# Designing a minibinder against a Marinobacter MarR regulator

The target was a DNA-binding transcriptional regulator of the MarR family from Marinobacter, or possibly one domain of it.

Target sequence: MADKEMGADRSGAWRAVVEAYQVCSNRYGATLEKCGLTTAQYEVMLVIRTLGEQATPKRIADRLLVTKGNITGVTSRLLSRELISKQAHDSDGRSMIFGLTDAGYRLLSDAQAVASEFVNQQLEPFSDAEVEIVGRLMRRMKTHLLTIDPETVVHTVSSQR

The site centred on the target's helical stretch from Lys68 to Arg81. Around it lay Glu33, Gln41 and Pro57 in other helices, Thr38 in a loop, and Lys86, Met96 and Phe98 in strands.

Starting minibinder, 73 residues: MELSEEDRRIAREAVRRALRKYYEPEGRPEETEDVLRDADTAEKLIELVKHNAEMEEDPELERLYRYLKRKYL

All structures and binding outcomes described here were computed, and none was measured. Each step made changes to the incumbent, the best design up to that point.

## Helix 3 of the binder

Step 1, p.Glu56Phe, ranked lower than the starting design. It exchanged an acidic side chain on helix 3 for an aromatic ring. Neither design could be placed reliably on the target, so no contact explained the difference.

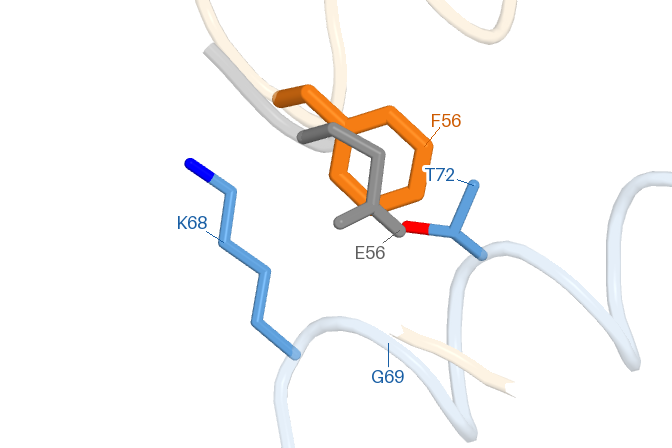
The p.Glu56Phe change, with the old side chain in gray, the new one in orange, and target Lys68, Gly69 and Thr72 in blue. Each close-up shows one of several predicted models, with close polar atoms joined by dashes; the discussion ignores those that don't recur across predictions.

Step 2 combined p.Arg28Asn, p.Asp34Glu, p.Met55Val and p.Glu56Asp, and was predicted to bind worse. It removed a loop charge, lengthened an acid on helix 2 and shortened two side chains on helix 3. The binding mode remained uncertain, and the effects could not be separated.

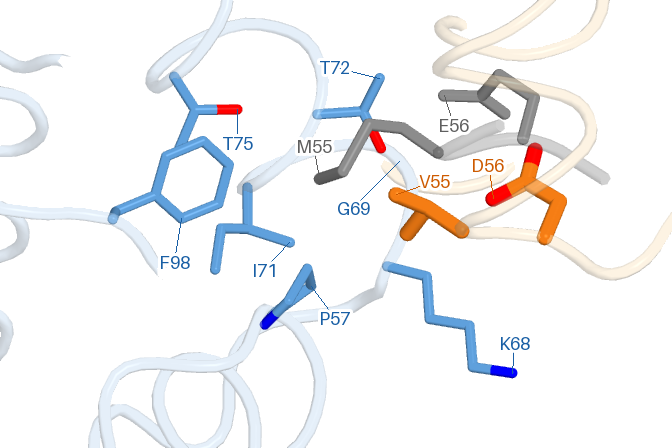
The p.Met55Val and p.Glu56Asp changes with target Pro57, Lys68, Ile71 and Thr72.

In step 3, p.Met55Tyr was expected to hurt binding. A flexible thioether became a rigid ring with a polar tip, but there was no dependable model in which to judge its fit.

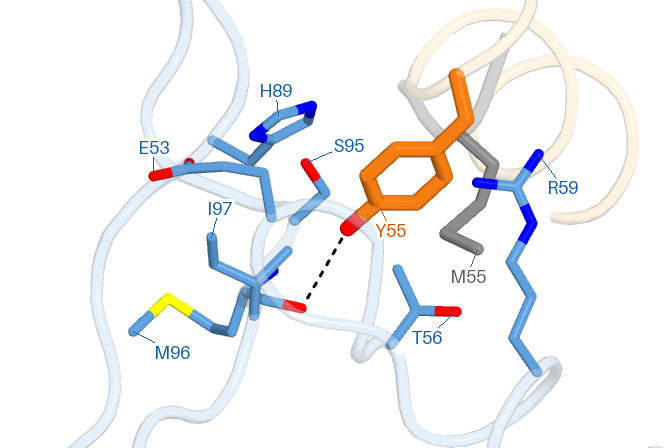
The p.Met55Tyr change with target Glu53, Thr56, Arg59 and Met96, the old binder overlaid on the new pose.

Step 4, p.Met55Phe, also ranked lower. Phenylalanine lacks tyrosine's hydroxyl, which suggested that the hydroxyl alone had not caused the previous loss. The binder's placement was still unresolved.

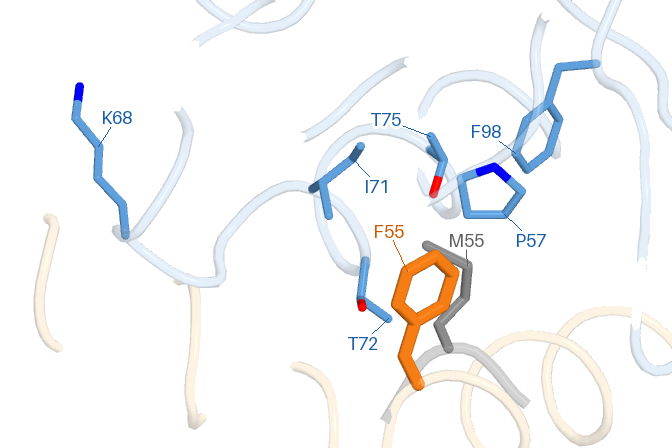
The p.Met55Phe change with target Pro57, Ile71, Thr72 and Phe98.

Step 5, p.His51Asn, was predicted to destabilize the complex. The smaller amide could still form hydrogen bonds but offered no ring surface. No trustworthy contacts showed whether that mattered, and the starting design remained the incumbent.

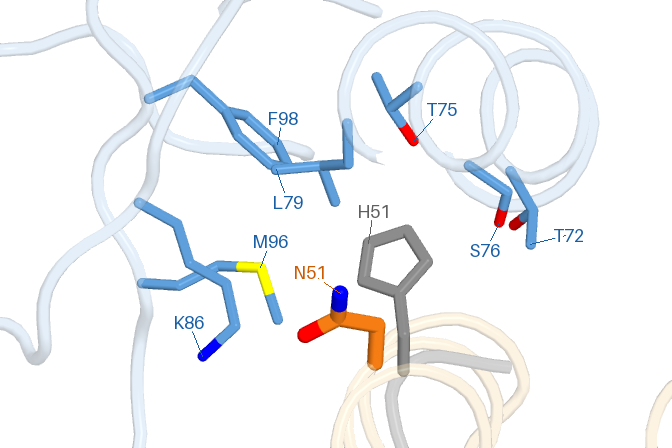
The p.His51Asn change with target Thr75, Ser76, Leu79, Lys86 and Phe98.

## Helix 2 and the end of helix 1

Step 6, p.Asp34Trp, ranked higher and became the incumbent. The binder now took a well-defined position, with the new indole on helix 2 lying against target Arg77. An aspartate might seem the natural partner for arginine, but a broad aromatic face can cover the side chain and attract its positive charge. That probably helped to settle the complex.

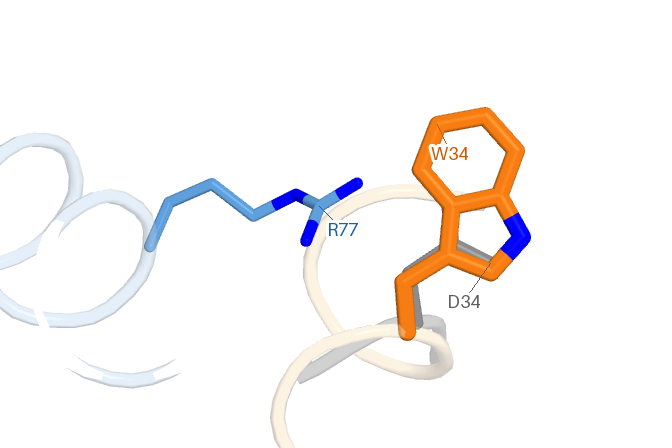
The p.Asp34Trp change with target Arg77.

In step 7, p.Glu24Asp was predicted to bind worse. Binder Glu24, on helix 1, had made no consistent contact with the target, yet shortening it left the placement uncertain. The contacts did not explain this, although aspartate's weaker preference for helices may have contributed.

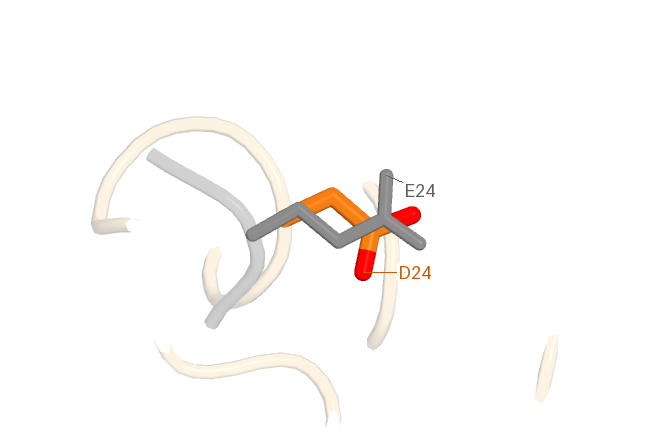
The p.Glu24Asp change, with no target residue near enough to draw.

## The surface around target Thr72

Step 8, p.Met55Asp, ranked far lower. Binder Met55 had rested against target Pro57, Ile71 and Thr72, a largely nonpolar patch, and the variant had no reliable binding mode. A short carboxylate would cover that patch poorly and be costly to strip of water. Together with the earlier aromatic substitutions, this suggested a preference for a flexible, nonpolar side chain.

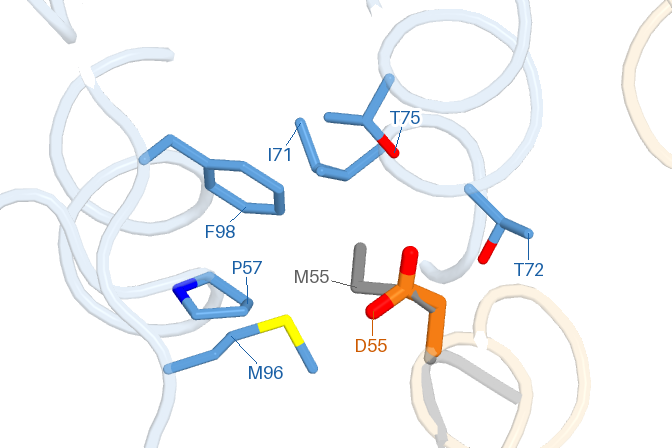
The p.Met55Asp variant overlaid on the earlier design's pose, with target Pro57, Ile71 and Thr72.

Step 9, p.Glu56Gln, was expected to hurt binding. Binder Glu56 had hydrogen-bonded to target Thr72, whereas the glutamine touched it without that bond. Binder Tyr22 also shifted its contacts from target Gly73 and Val74 to Gly69. In this sequence context, either the missing bond or the rearrangement could have accounted for the loss.

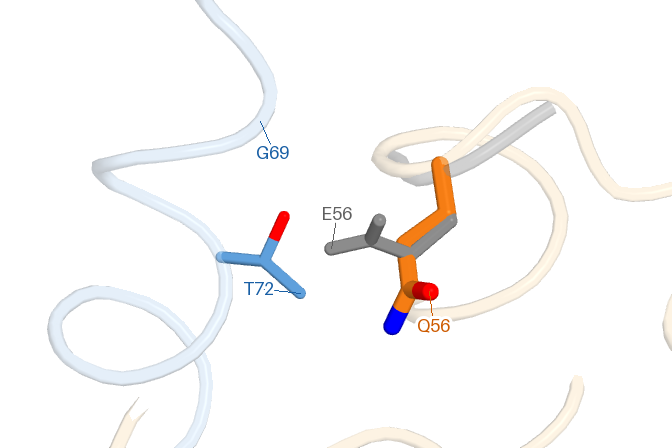
The p.Glu56Gln change with target Gly69 and Thr72.

In step 10, p.His51Phe was predicted to destabilize the complex. Binder His51 had hydrogen-bonded to target Thr75 and Lys86 while nestling against Ser76, Leu79 and Phe98. Phenylalanine offered a ring without the nitrogens for those bonds, and the placement became doubtful. Since asparagine had also ranked lower, the position seemed to favor ring shape and polarity together.

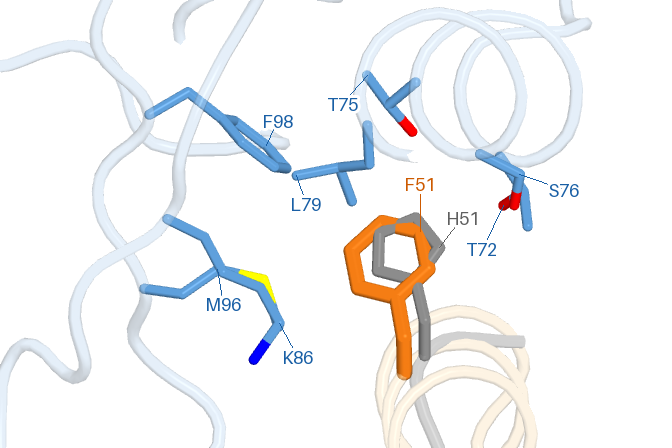
The p.His51Phe change with target Thr75, Ser76, Leu79, Lys86 and Phe98.

Step 11, p.Tyr22Val, ranked lower. From helix 1, binder Tyr22 had lain across target Asn70, Gly73 and Val74, where the glycine left room for a flat ring. The variant could not be positioned with confidence. Valine was probably too short to cover the same surface.

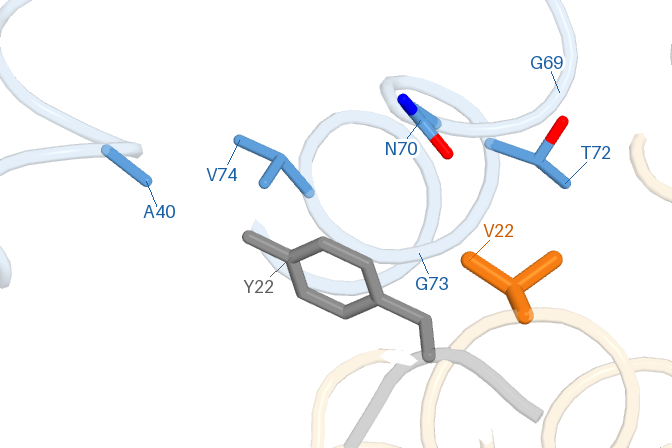
The p.Tyr22Val change with target Asn70, Gly73 and Val74.

## Target Arg77, Lys86 and their neighbours

Step 12 combined p.Leu19Ile, p.Arg28Ser, p.Asp38Asn and p.Glu54Asp, and was predicted to bind far worse. Binder Leu19 had only grazed the target, but the other three residues had formed salt bridges: binder Arg28 with target Glu33, binder Asp38 with target Arg77, and binder Glu54 with target Lys86. The changes neutralized two of these side chains and shortened the third, and no clear binding mode survived. Weaker charge pairing was a plausible cause, though no change was isolated.

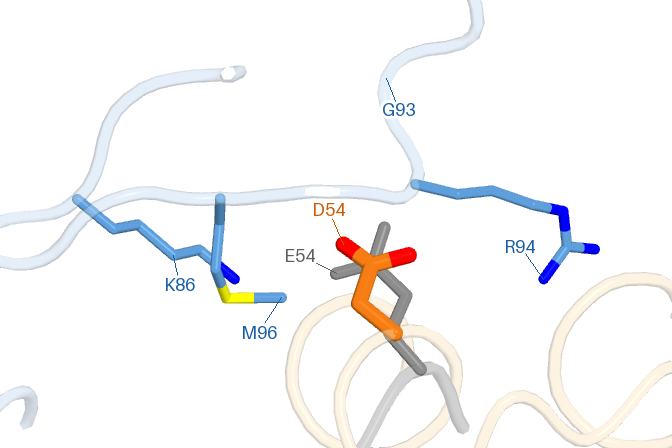
The p.Glu54Asp change with target Lys86, Gly93, Arg94 and Met96.

Step 13 brought together p.Glu31Lys, p.Leu48Tyr, p.Glu54Arg and p.Glu56Trp, and ranked far lower. Binder Glu31 and Glu54 had paired with target Arg77 and Lys86 respectively, so reversing their charges may have introduced repulsion. Bulky rings also replaced binder Leu48, which had brushed target Ser76, and binder Glu56, the hydrogen-bond partner of target Thr72. The resulting model was too uncertain to apportion blame.

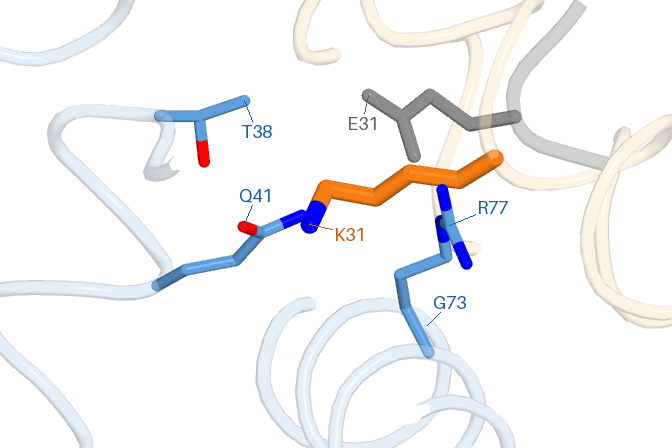
The p.Glu31Lys change overlaid on the earlier design's pose, with target Thr38, Gln41, Gly73 and Arg77.

In step 14, p.Tyr22Arg, p.Val35Ile, p.Asp38Val and p.Asn52His were together expected to hurt binding badly. Binder Asp38 had engaged target Arg77 and Ser80, binder Asn52 had hydrogen-bonded to target Ser76, and binder Val35 had sat against target Ser76 and Arg77. The variant found no settled position. Lost polar bonds, crowding near target Ser76 and removal of the binder's Tyr22 ring were all possible causes.

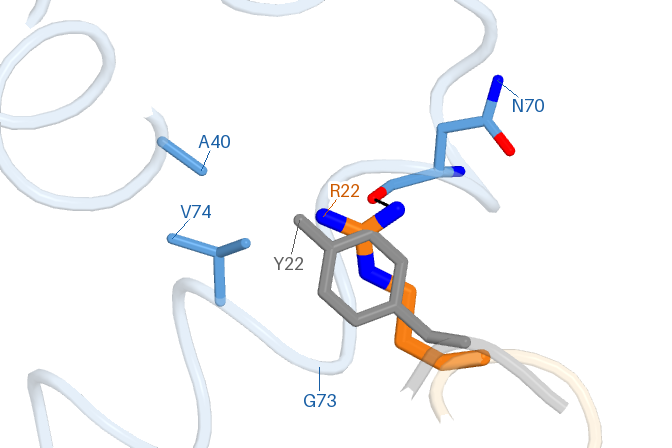
The p.Tyr22Arg change with target Ala40, Asn70, Gly73 and Val74.

Step 15, comprising p.Arg28Thr, p.Glu31Gln, p.Trp34Tyr and p.Val35His, was predicted to destabilize the complex greatly. Binder Glu31, Trp34 and Val35 had all met target Arg77. Altering their charge and shape, while also removing the loop's positive partner for target Glu33, left the placement unresolved. The individual contributions were unknown.

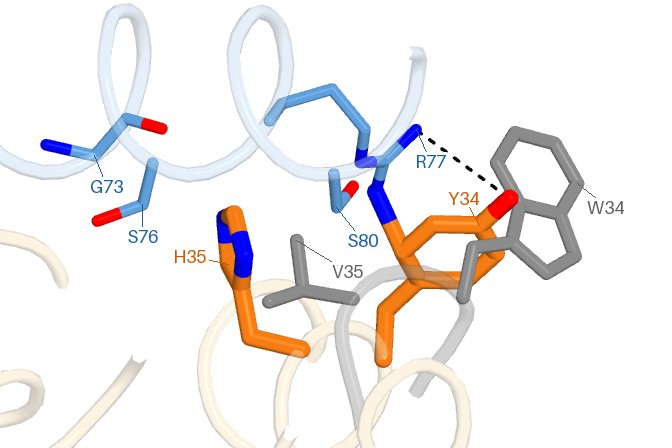
The p.Val35His and p.Trp34Tyr changes with target Gly73, Ser76, Arg77 and Ser80.

Step 16, p.Glu31Met, ranked far lower. Methionine had similar reach but could not reproduce the salt bridge to target Arg77, and the binder lost its defined position. Because this change stood alone, it pointed more directly to the value of the negative charge. The incumbent still carried only p.Asp34Trp.

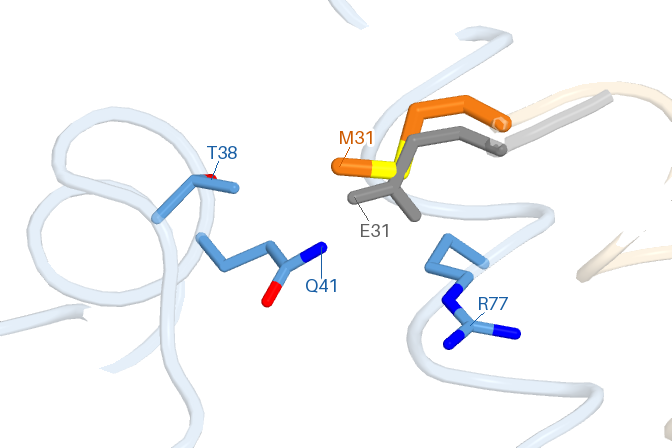
The p.Glu31Met change with target Thr38, Gln41 and Arg77.

## Helix 1 and the adjoining surfaces

Step 17 combined p.Arg17Lys, p.Ala18Val, p.Tyr23Phe and p.Glu56Gln, and was predicted to bind far better, so all four passed into the incumbent. Binder position 17 made no lasting target contact before or after, while the new Val18 lightly touched target Thr72. Binder Phe23 stayed against target Gly73 but gave up the tyrosine's hydrogen bond to that residue's backbone.

Binder Gln56 retained the hydrogen bond to target Thr72 and added one to the backbone of Gly69, as an amide able to donate hydrogen bonds could do. Binder Tyr22 left target Gly73 and Val74 for Gly69 and Thr72, and it too bonded to the Gly69 backbone. Since p.Glu56Gln alone had ranked lower, the helix 1 changes may have allowed a seating that suited the glutamine. No single change could be credited.

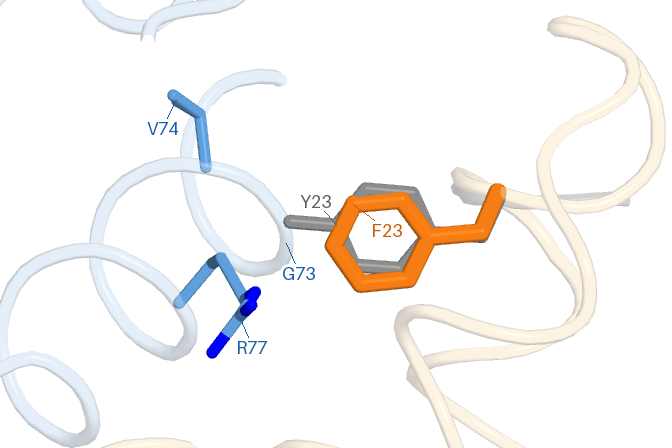
The p.Tyr23Phe change with target Gly73, Val74 and Arg77.

Step 18 combined p.Tyr22Leu, p.Arg28Met, p.Glu31Asp and p.Trp34Tyr, and ranked far lower. Leucine could not supply the tyrosine's hydrogen bond to target Gly69, nor methionine the arginine's salt bridge to target Glu33. The binder also offered a shorter acid and a smaller ring to target Arg77. Any of these could have mattered, and the variant yielded no dependable complex.

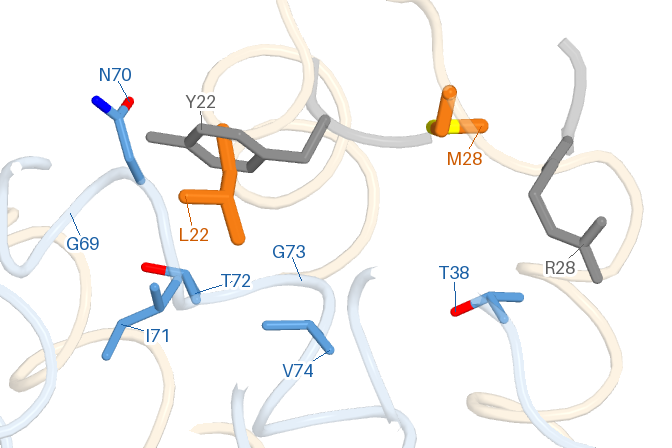
The p.Tyr22Leu and p.Arg28Met changes overlaid on the earlier design's pose, with target Thr38, Gly69, Asn70 and Thr72.

## The interface as a whole

The best design came from step 17 and carried p.Arg17Lys, p.Ala18Val, p.Tyr23Phe, p.Asp34Trp and p.Glu56Gln. It ranked far higher than the start, with a confidently predicted interface.

Final sequence: MELSEEDRRIAREAVRKVLRKYFEPEGRPEETEWVLRDADTAEKLIELVKHNAEMQEDPELERLYRYLKRKYL

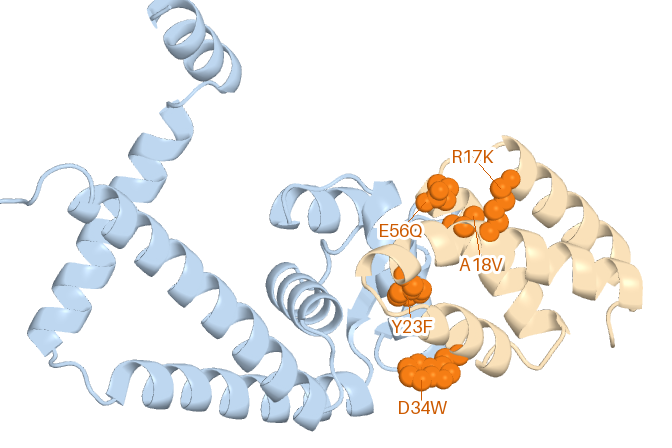
The whole final complex, with the target in pale blue, the binder in pale orange, and side chains that differ from the start as orange spheres.

The predictions favored a binder that surrounded target Arg77 with both acids and nonpolar surface. On helix 2, Glu31 and Asp38 supplied the salt bridges, Trp34 the broad ring and Val35 a compact neighbour. Single changes supported Glu31 and Trp34 most directly.

On helix 3, they favored a polar ring at His51, reaching target Thr75 and Lys86, and a flexible nonpolar chain at Met55, against target Pro57 and Ile71. Binder Tyr22 and Gln56 provided hydrogen bonds to the backbone of target Gly69, although glutamine was favored only alongside the helix 1 changes. Further salt bridges, never tested singly, joined binder Arg28 to target Glu33, binder Glu47 and Glu54 to target Lys86, and binder Glu57 to target Lys68.

The predictions argued against removing the binder's charge at position 31, placing an acid or an aromatic ring at 55, giving up either the ring or the polarity at 51, and shortening the side chains at 22 or 24.